On this target, a response regulator from Cyclobacteriaceae, the binder covers a surface of helices and connecting loops, where greasy leucines and valines lie among charged side chains. The binder is a nanobody that reaches it with two loops, CDR2 and CDR3. All structures and binding outcomes here are computed, not measured.

Target: MKRSFLVVDDHAIVRYGVALLLKKWYLNPVIYQVGNLKDALGILGGKQVDLVFLDINIPDGRGTDMVHDIKKVNDLTKILVFSALDEEHFASRYLLAGVDGYVHKFSEEKVIQIAIDIILRSGKYVSAKAKEALLGAVLNQEIANPLDRLSARELEIASLLVKGFGNLEISNRFNIHASTVSTYKSRIYEKLNVDNIISLAELFAVNRNVG

Starting nanobody: QVQLQESGGGLVMTGGSLRLSCAVSGRNSGDLLMAWFRQAPGKEREFVSGMSRSGGYTYSADSVKDRFTISRDKTKNTVYLQMNSLKPEDTAVYYCAATRYDLLLPDIIRLLMKYWGQGTQVTVSS

Modelled complex:
């Protein structure tokens, strides 16, 4: 059975290392390699991909929104976050956003192989530490900040909306068309599951301590 | 507030079929992860079947995966559980549940559920 993979990382040595491991473990794999999210979405739109290796620290990164972007293209695509960022601090928000696993780049090969095998068998790879962090966040209501679903530009626009700026004022501030502002506004409301400015403002008030 | 209302429960003979429905209503009630749970007398509530927010991924407990199918009608905002080849051990109160998270992990999914229905009784007789 041929497996197809997409490796998304802006460091060529990481992409090549992952490709070598996949060729070691799978018979004649198809491996696509890209350095950014835009190119990843392009591949996903035209090619069969069983599993995406997603570096969350890439040039056009959008936090957990990247997960939603990938799933909009094909919601059956499996996603393994492959990151140098600490599992204990980041895995819960990506798992809750719908990725199929989270593995640190410096993990032993055996751990990486186990994670891939579980995910390809339609499971989730959740380490003991990641599960403990998930449970702690849920029980303590320290759930992933919903503002993390927004891109940097979306967060800027949302903050101006909360301050009472109109579409024209936002359009002028960012030197973009008013129709583009309307598109951002609709996306912000959809991503945050709000339908008016008051609810958006309340969500910001509750979640304002984001980095 | 999201509200969930189950229907379709009842008495059925062993080997029979039943379809449960869960009507979803309320503000911002689209695109939820939906799941069915059941609770037999004297037992803990257990996961039965779930569907990702997009509907593209489903997962069912091993005890029912060949017999029960979860599905969604987006236009009616309704989730279904088709139960075939019913057995007496399937007798339970069945609950519809939902969350805005998109993680179908059976051993923690119950803790992720934010909205619950009132339940509907399914009784499978010999």
């Amino acid at each position: 059975m041929k497996r197809s993979f997409l490796v998304v990382d802006d460091h060529a040595i990481v992409r090549y290392g992952v490709a070598l491991l996949l060729k070691k473990w799978y018979l004649n794999p198809v491996i696509y390699q890209v350095g950014n999210l835009k190119d990843a979405l392009g591949i996903l739109g035209g090619k069969q991909v069983d599993l995406v290796f997603l570096d969350i620290n890439i040039p056009d990164g959008r936090g957990t929104d990247m997960v939603h972007d990938i799933k909009k293209v094909n919601d059956l695509t499996k996603i393994l976050v492959f990151s140098a960022l600490d599992e204990e601090h980041f895995a819960s928000r990506y798992l809750l956003a719908g990725v199929d696993g989270y593995v640190h780049k410096f993990s032993e090969e055996k751990v990486i192989q186990i994670a891939i095998d579980i995910i390809l068998r339609s499971g989730k790879y959740v380490s003991a530490k990641a599960k403990e962090a998930l449970l702690g966040a849920v029980l303590n209501q320290e759930i992933a900040n919903p503002l993390d679903r927004l891109s940097a530009r979306e967060l800027e626009i949302a903050s101006l909306l909360v301050k009472g700026f109109g579409n024209l004022e936002i359009s002028n501030r960012f030197n973009i068309h008013a129709s583009t502002v309307s598109t951002y506004k609709s996306r912000i409301y959809e991503k945050l599951n709000v339908d008016n400015i008051i609810s958006l403002a309340e969500l910001f008030a509750v979640n304002r301590n984001v980095g | 507030q999201v509200q969930l209302q189950e229907s379709g429960g009842g008495l059925v003979m062993t080997g029979g079929s039943l379809r449960l429905s869960c009507a979803v209503s309320g503000r911002n009630s689209g695109d939820l992860l939906m799941a069915w749970f059941r609770q037999a007398p004297g037992k803990e509530r257990e996961f039965v079947s779930g569907m990702s927010r997009s509907g593209g991924y489903t997962y069912s407990a091993d005890s029912v995966k060949d017999r029960f199918t979860i599905s969604r009608d987006k236009t009616k905002n309704t989730v279904y559980l088709q139960m075939n080849s019913l057995k007496p051990e399937d007798t339970a109160v069945y609950y519809c549940a939902a969350t805005r998270y998109d993680l179908l992990l059976p051993d923690i999914i119950r803790l992720l559920m934010k909205y619950w229905g009132q339940g509907t009784q399914v009784t499978v007789s010999s």

Numbering is sequential along each chain, with no antibody scheme. Replaced residues always belong to the binder, and the residues they touch belong to the target. Each design is compared with the template, the best design so far.

## Design 1: CDR1 and CDR3

In CDR3, leucine replaces Tyr101, which rests on the target's Leu96, and phenylalanine replaces Leu103, which touches Leu95, Leu96, Lys124 and Leu134. In CDR1, threonine replaces Asn28 and methionine replaces Leu33, neither a steady contact. Is this set worth keeping?

Prediction: No, binding declines sharply.

No reliable bound arrangement emerges. Disturbing two partners of Leu96 may be responsible, but the four replacements cannot be separated.

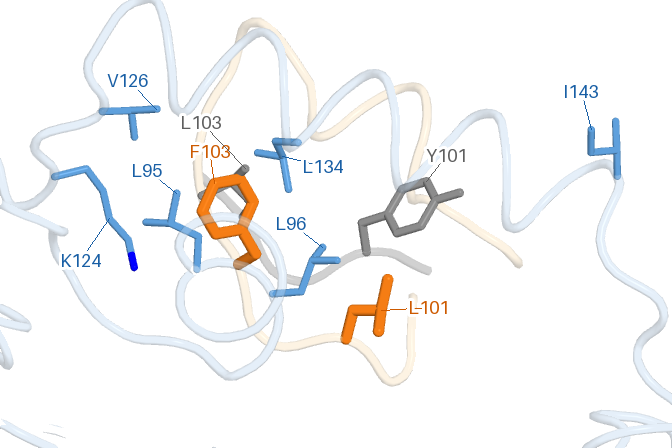
Phe103 and Leu101 near the target's Leu95, Leu96 and Leu134, with old side chains gray, new ones orange and target residues blue. Throughout, dashed lines are the polar contacts of just the one model drawn; a bond that most other predictions lack is treated as absent in the text.

## Design 2: position 54

Ser54, in CDR2, hydrogen-bonds to the target's Asp75. Does tyrosine in its place improve binding?

Prediction: Yes, binding improves.

Tyr54 gives up that bond but lies against both Lys71 and Asp75. Its broad ring probably covers surface that serine cannot reach, including the lysine's hydrocarbon stem. This becomes the template.

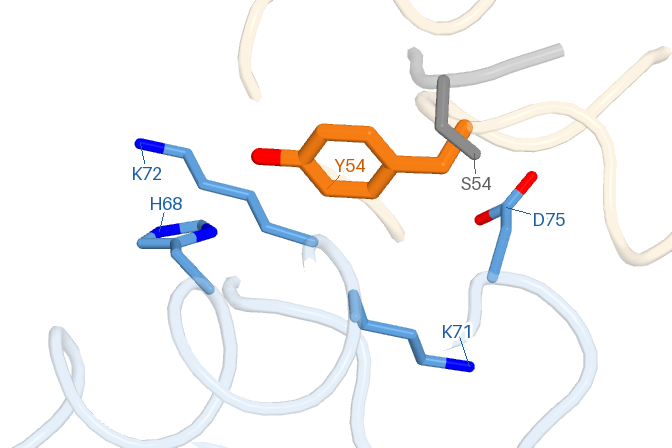
Tyrosine in place of Ser54, beside the target's Lys71 and Asp75.

## Design 3: two CDR2 tyrosines

Consider asparagine in place of Tyr54, the partner of Lys71 and Asp75, and phenylalanine in place of Tyr57, which touches Lys124 and hydrogen-bonds to the backbone of Ser122. Does the pair raise, lower or preserve binding?

Prediction: It lowers binding greatly.

Asn54 bonds to the Asp75 backbone but misses Lys71. Phe57 touches Ser122 and Lys124 but has no hydroxyl to bond with, and the binder's Leu103 loses Lys124. Any of these losses could contribute.

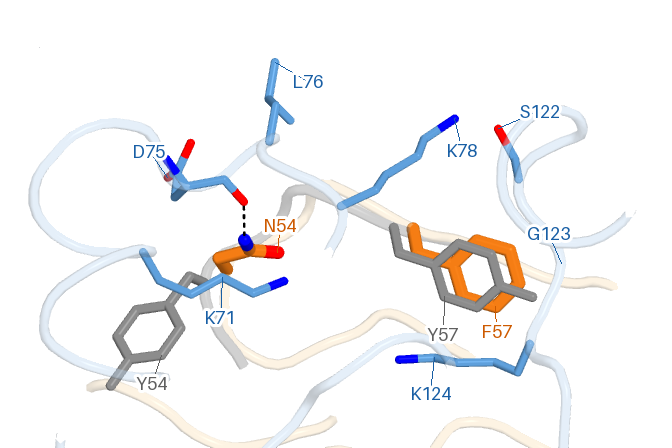
Asn54 and Phe57 with the target's Lys71, Asp75, Ser122 and Lys124.

## Design 4: two glutamines

Glutamine replaces both Tyr54, which lies on Lys71 and Asp75, and Tyr101, which lies on Leu96 and Ile143. Would that strengthen the grip?

Prediction: No, the grip weakens.

Gln54 keeps only Asp75, and Gln101 only Leu96. Flexible, polar side chains seem to cover these surfaces less well than rings.

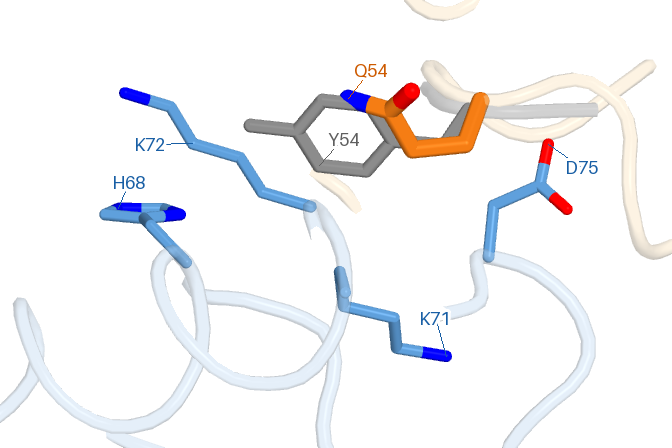
Glutamine in place of Tyr54, near the target's Lys71 and Asp75.

## Design 5: positions 54 and 111

Valine takes over from Tyr54 at Lys71 and Asp75, and glutamine from Leu111, which grazes Leu135 and Val138. Is that bad news for binding?

Prediction: Yes, very bad news.

The binder finds no convincing placement. Valine may be too short to reach Lys71, and glutamine too polar for its greasy neighbours.

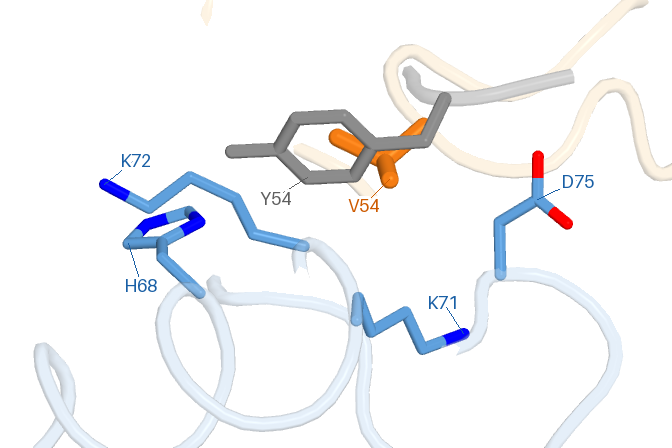
Valine in place of Tyr54, with the target's Lys71 and Asp75.

## Design 6: three charges and a ring

Arginine replaces Tyr54, next to Lys71 and Asp75. In CDR3, phenylalanine replaces Leu105 (on Val126), lysine replaces Ile108 (on Leu134 and Leu135), and aspartate replaces Leu112 (on Leu96 and Val138). Are these worth adopting?

Prediction: No, binding falls steeply.

The complex is too uncertain to read contacts from. Burying charges against leucines and valine is generally costly, making positions 108 and 112 plausible culprits.

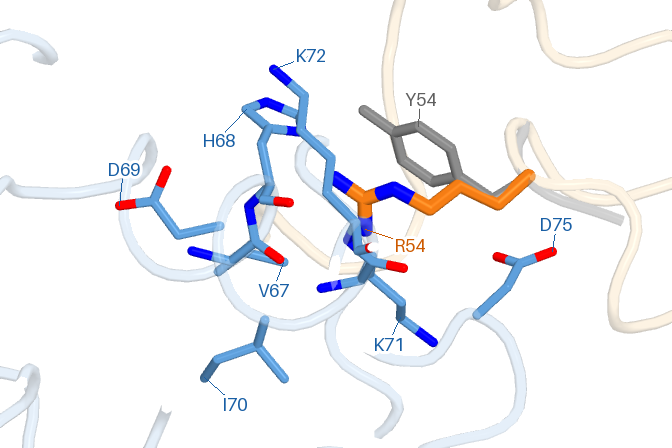
Arginine in place of Tyr54, laid onto the earlier pose near the target's Lys71, Lys72 and Asp75.

## Design 7: all three loops

Tyr54, on Lys71 and Asp75, returns to serine. Serine also replaces Gly30, leucine replaces Ile109 and isoleucine replaces Met113, three residues without steady target contacts. Does this version bind better?

Prediction: No, it binds far worse.

No dependable pose appears. The starting design manages one with Ser54, so the other replacements probably contribute, perhaps by altering loop shape.

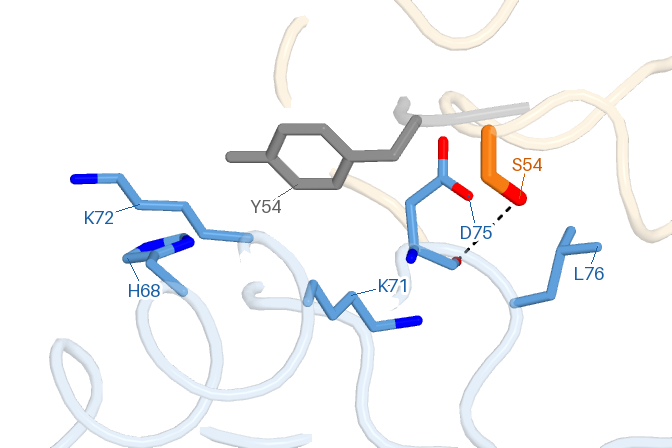
Serine in place of Tyr54, near the target's Lys71 and Asp75.

## Design 8: position 112

Consider valine in place of Leu112, which sits against the target's Leu96 and Val138. Does binding rise, fall or hold?

Prediction: It holds about level.

Val112 keeps Val138 but loses Leu96, and the binder's Leu103 slips off Leu95. This spot apparently tolerates a smaller hydrophobic residue. The template keeps leucine.

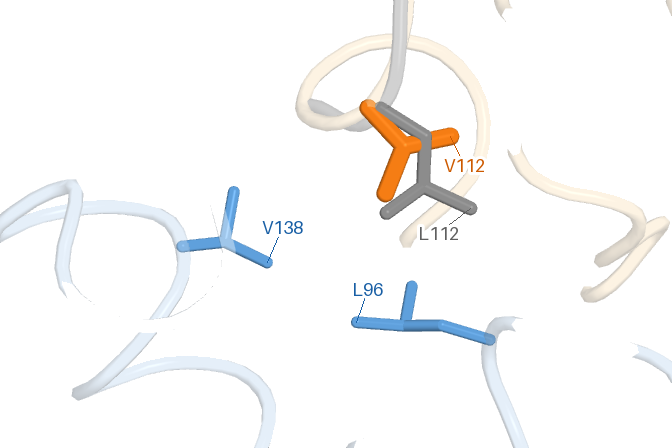
Valine in place of Leu112 by the target's Leu96 and Val138, with the old binder laid onto the new pose.

## Design 9: position 103

Leu103 nestles among the target's Leu95, Leu96, Lys124 and Leu134. Would phenylalanine here, on its own, tighten the grip?

Prediction: No, it loosens the grip.

Phe103 retains the three leucines but loses Lys124. A rigid ring probably fits this space less well than a branched chain, which may also explain part of Design 1.

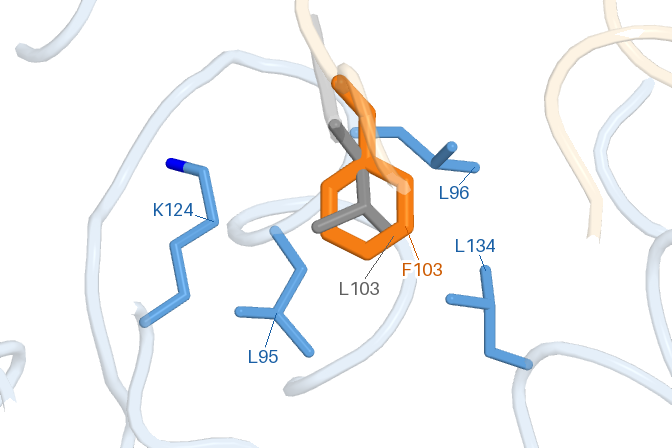
Phenylalanine in place of Leu103, among the target's Leu95, Leu96, Lys124 and Leu134.

## Design 10: positions 57 and 107

Serine replaces Tyr57, the partner of Ser122 and Lys124, and tryptophan replaces Asp107, which forms a salt bridge with Lys131. Does binding suffer?

Prediction: No, it benefits.

Trp107 lies against Lys131 and Leu135, while Ser57 only brushes Lys78. The binder's Tyr54 gains His68, and its Leu105 gains Lys124. Burying surface under a large ring may outweigh an exposed salt bridge, though serine could share the credit. Both enter the template.

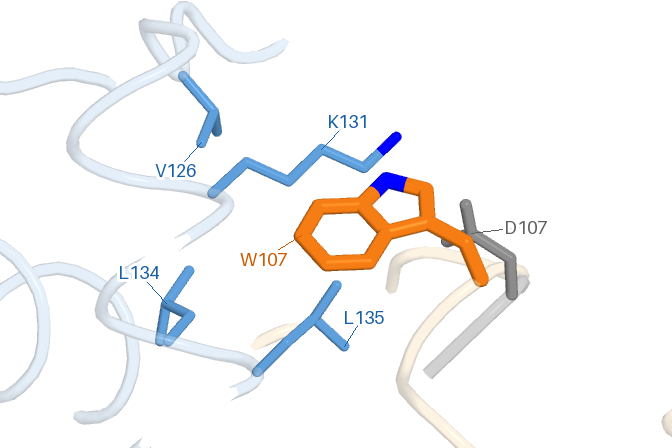
Tryptophan in place of Asp107 by the target's Lys131 and Leu135, with the old binder laid onto the new pose.

## Design 11: position 105

Leu105 rests on the target's Lys124. Is isoleucine in its place worth keeping?

Prediction: No, binding declines.

Ile105 still touches Lys124, but the binder shifts on the target. The contact does not explain the loss; branching closer to the backbone may strain the loop.

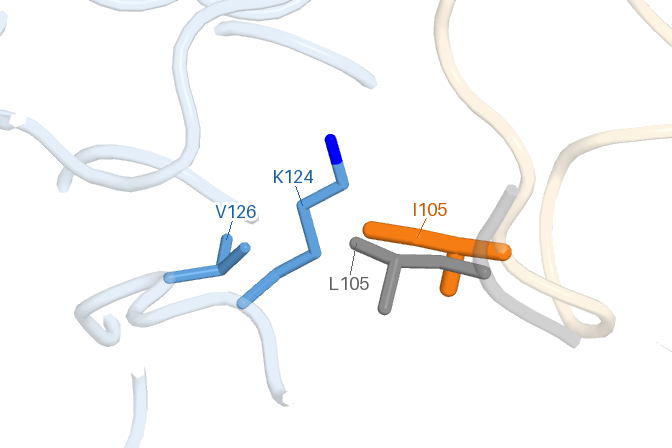
Isoleucine in place of Leu105, near the target's Lys124 and Val126.

## Design 12: along CDR3

Asparagine replaces Asp102, which touches Gly98 and bonds backbone to backbone with Leu96. Isoleucine replaces both Leu104, which skims Lys124, and Leu112, which touches Leu96. Glutamate replaces Pro106, which has no steady partner. Does binding improve?

Prediction: Yes, it improves.

All four positions keep their contact patterns, leaving the gain largely unexplained. The binder's Trp107 picks up Leu134 while its Tyr54 loses His68, so the loops may settle differently. All four are carried forward.

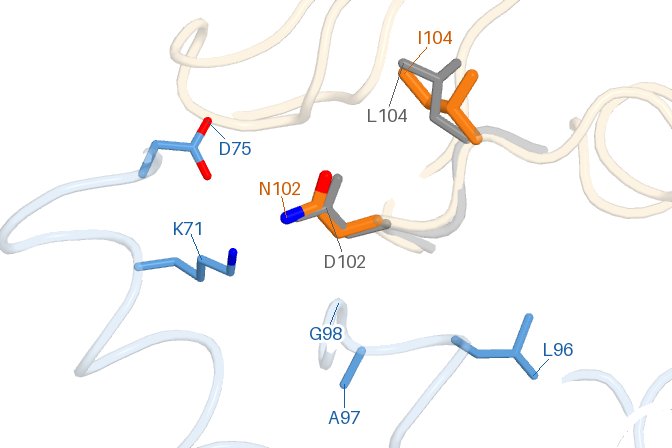
Asn102 and Ile104, with the target's Leu96, Ala97 and Gly98.

## Design 13: positions 52 and 100

Consider tyrosine in place of both Ser52, which hydrogen-bonds to Asp75, and Arg100, which has no steady contact. Does this raise, lower or preserve binding?

Prediction: It raises binding.

Tyr52 only grazes Lys124, and Tyr100 only grazes His68. However, the binder's Ser57 now bonds to Asp75 through both backbone and side chain, and its Tyr54 trades Asp75 for His68. The benefit may be indirect, through a reseated CDR2. Both tyrosines join the template.

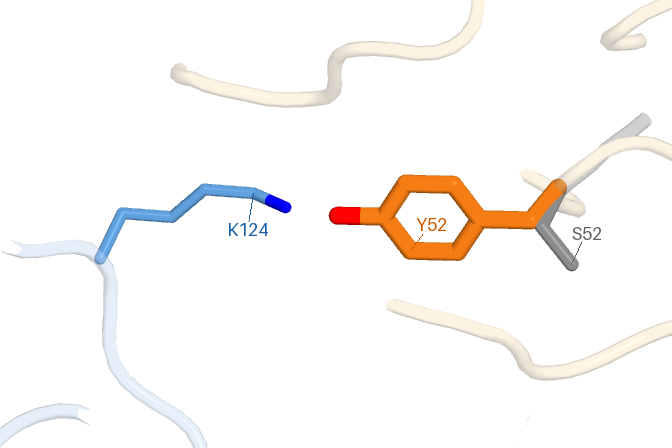
Tyrosine in place of Ser52 near the target's Lys124, with the old binder laid onto the new pose.

## Design 14: positions 104 and 105

Ile104, lightly touching Lys124, returns to leucine, and tyrosine replaces Leu105, which rests on that same lysine. Would the grip strengthen?

Prediction: No, it weakens.

Tyr105 reaches Lys124 and Val126, and the binder's Arg53 bonds to His68. But the pose moves, and both Leu103 and Leu104 are off Lys124. The ring may crowd its neighbours.

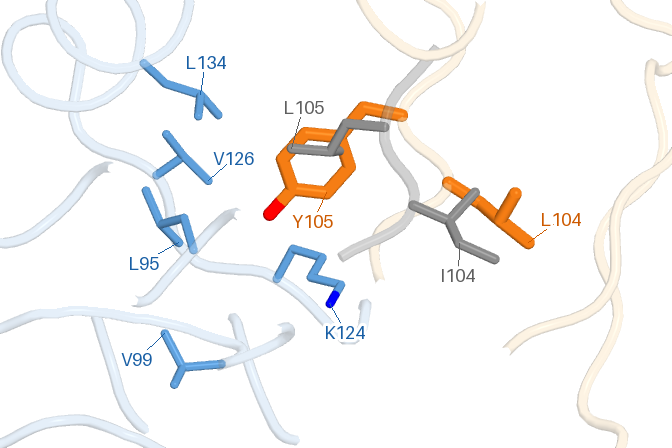
Tyr105 and Leu104 near the target's Lys124 and Val126.

## Design 15: two aspartates

Aspartate returns in place of Asn102, backbone-bonded to Leu96, and Trp107, which spans Val126, Lys131, Leu134 and Leu135. Is this bad news for binding?

Prediction: Yes, it is.

Asp102 keeps the backbone bond and touches Gly98. Asp107 restores the Lys131 salt bridge but leaves the hydrophobic residues, a likely cost. The binder also shifts, and its Gly56 and Ser57 lose their bonds to Asp75.

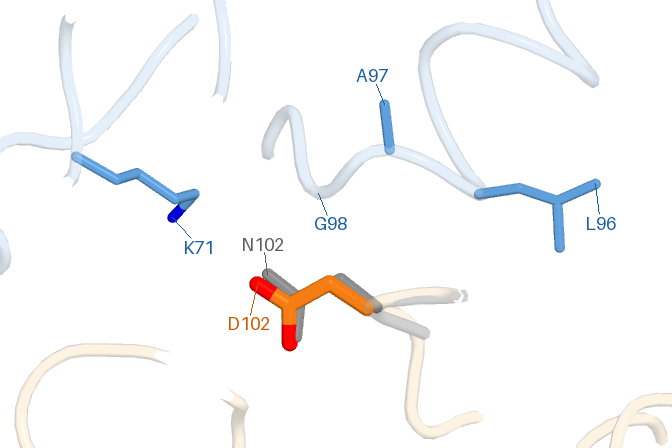
Aspartate in place of Asn102 by the target's Leu96 and Gly98, with the old binder laid onto the new pose.

## Design 16: positions 107 and 108

Glutamate replaces Trp107, with its broad footprint around Lys131, and phenylalanine replaces Ile108, which touches Leu134, Leu135 and Val138. Should the pair be kept?

Prediction: No, binding drops.

Glu107 makes only a salt bridge to Lys131. Phe108 touches Lys131, Leu134 and Leu135 but misses Val138. Again, charge pairing seems a poor trade for hydrophobic coverage, though phenylalanine may contribute.

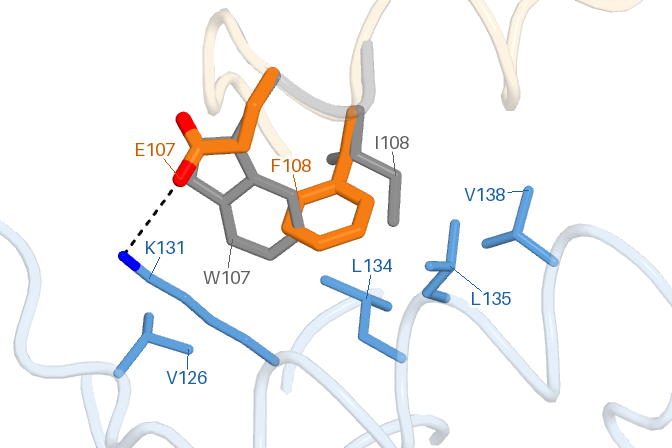
Phe108 and Glu107 with the target's Lys131, Leu134, Leu135 and Val138.

## What this target wants

Design 13 is the best overall, with a confidently modelled interface and far better predicted binding than the start.

Final nanobody: QVQLQESGGGLVMTGGSLRLSCAVSGRNSGDLLMAWFRQAPGKEREFVSGMYRYGGSTYSADSVKDRFTISRDKTKNTVYLQMNSLKPEDTAVYYCAATYYNLILEWIIRLIMKYWGQGTQVTVSS

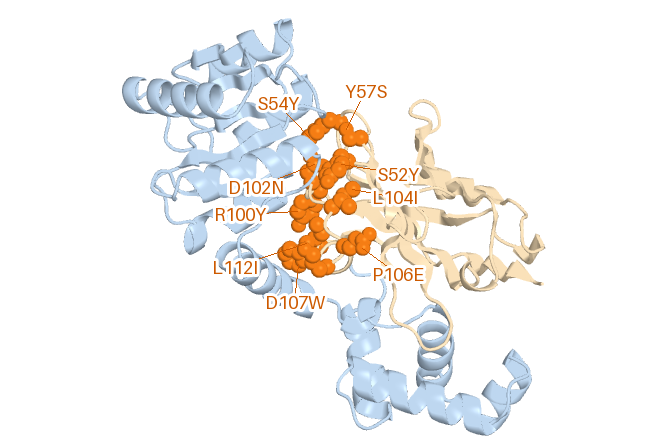
The final complex, with the target pale blue, the binder pale orange and side chains that differ from the start as orange spheres.

In CDR2, the predictions favor tyrosine at 54, lying over the target's His68, Lys71 and Lys72, while the binder's Gly55, Gly56 and Ser57 hydrogen-bond to Asp75. In CDR3, they favor Tyr101 and the backbone of residue 102 against the target's Leu96, with leucines at 103 and 105 meeting Lys124. The binder's Trp107 and aliphatic residues at 108, 111 and 112 cover the greasy patch around the target's Leu134, Leu135 and Val138, with some latitude in size at 112.

The clearest things to avoid are phenylalanine at 103 and isoleucine at 105, each predicted to weaken binding on its own. Designs with combined replacements also argue against giving up the ring at 54, putting polar or charged residues on the greasy patch, and trading Trp107 for a salt bridge.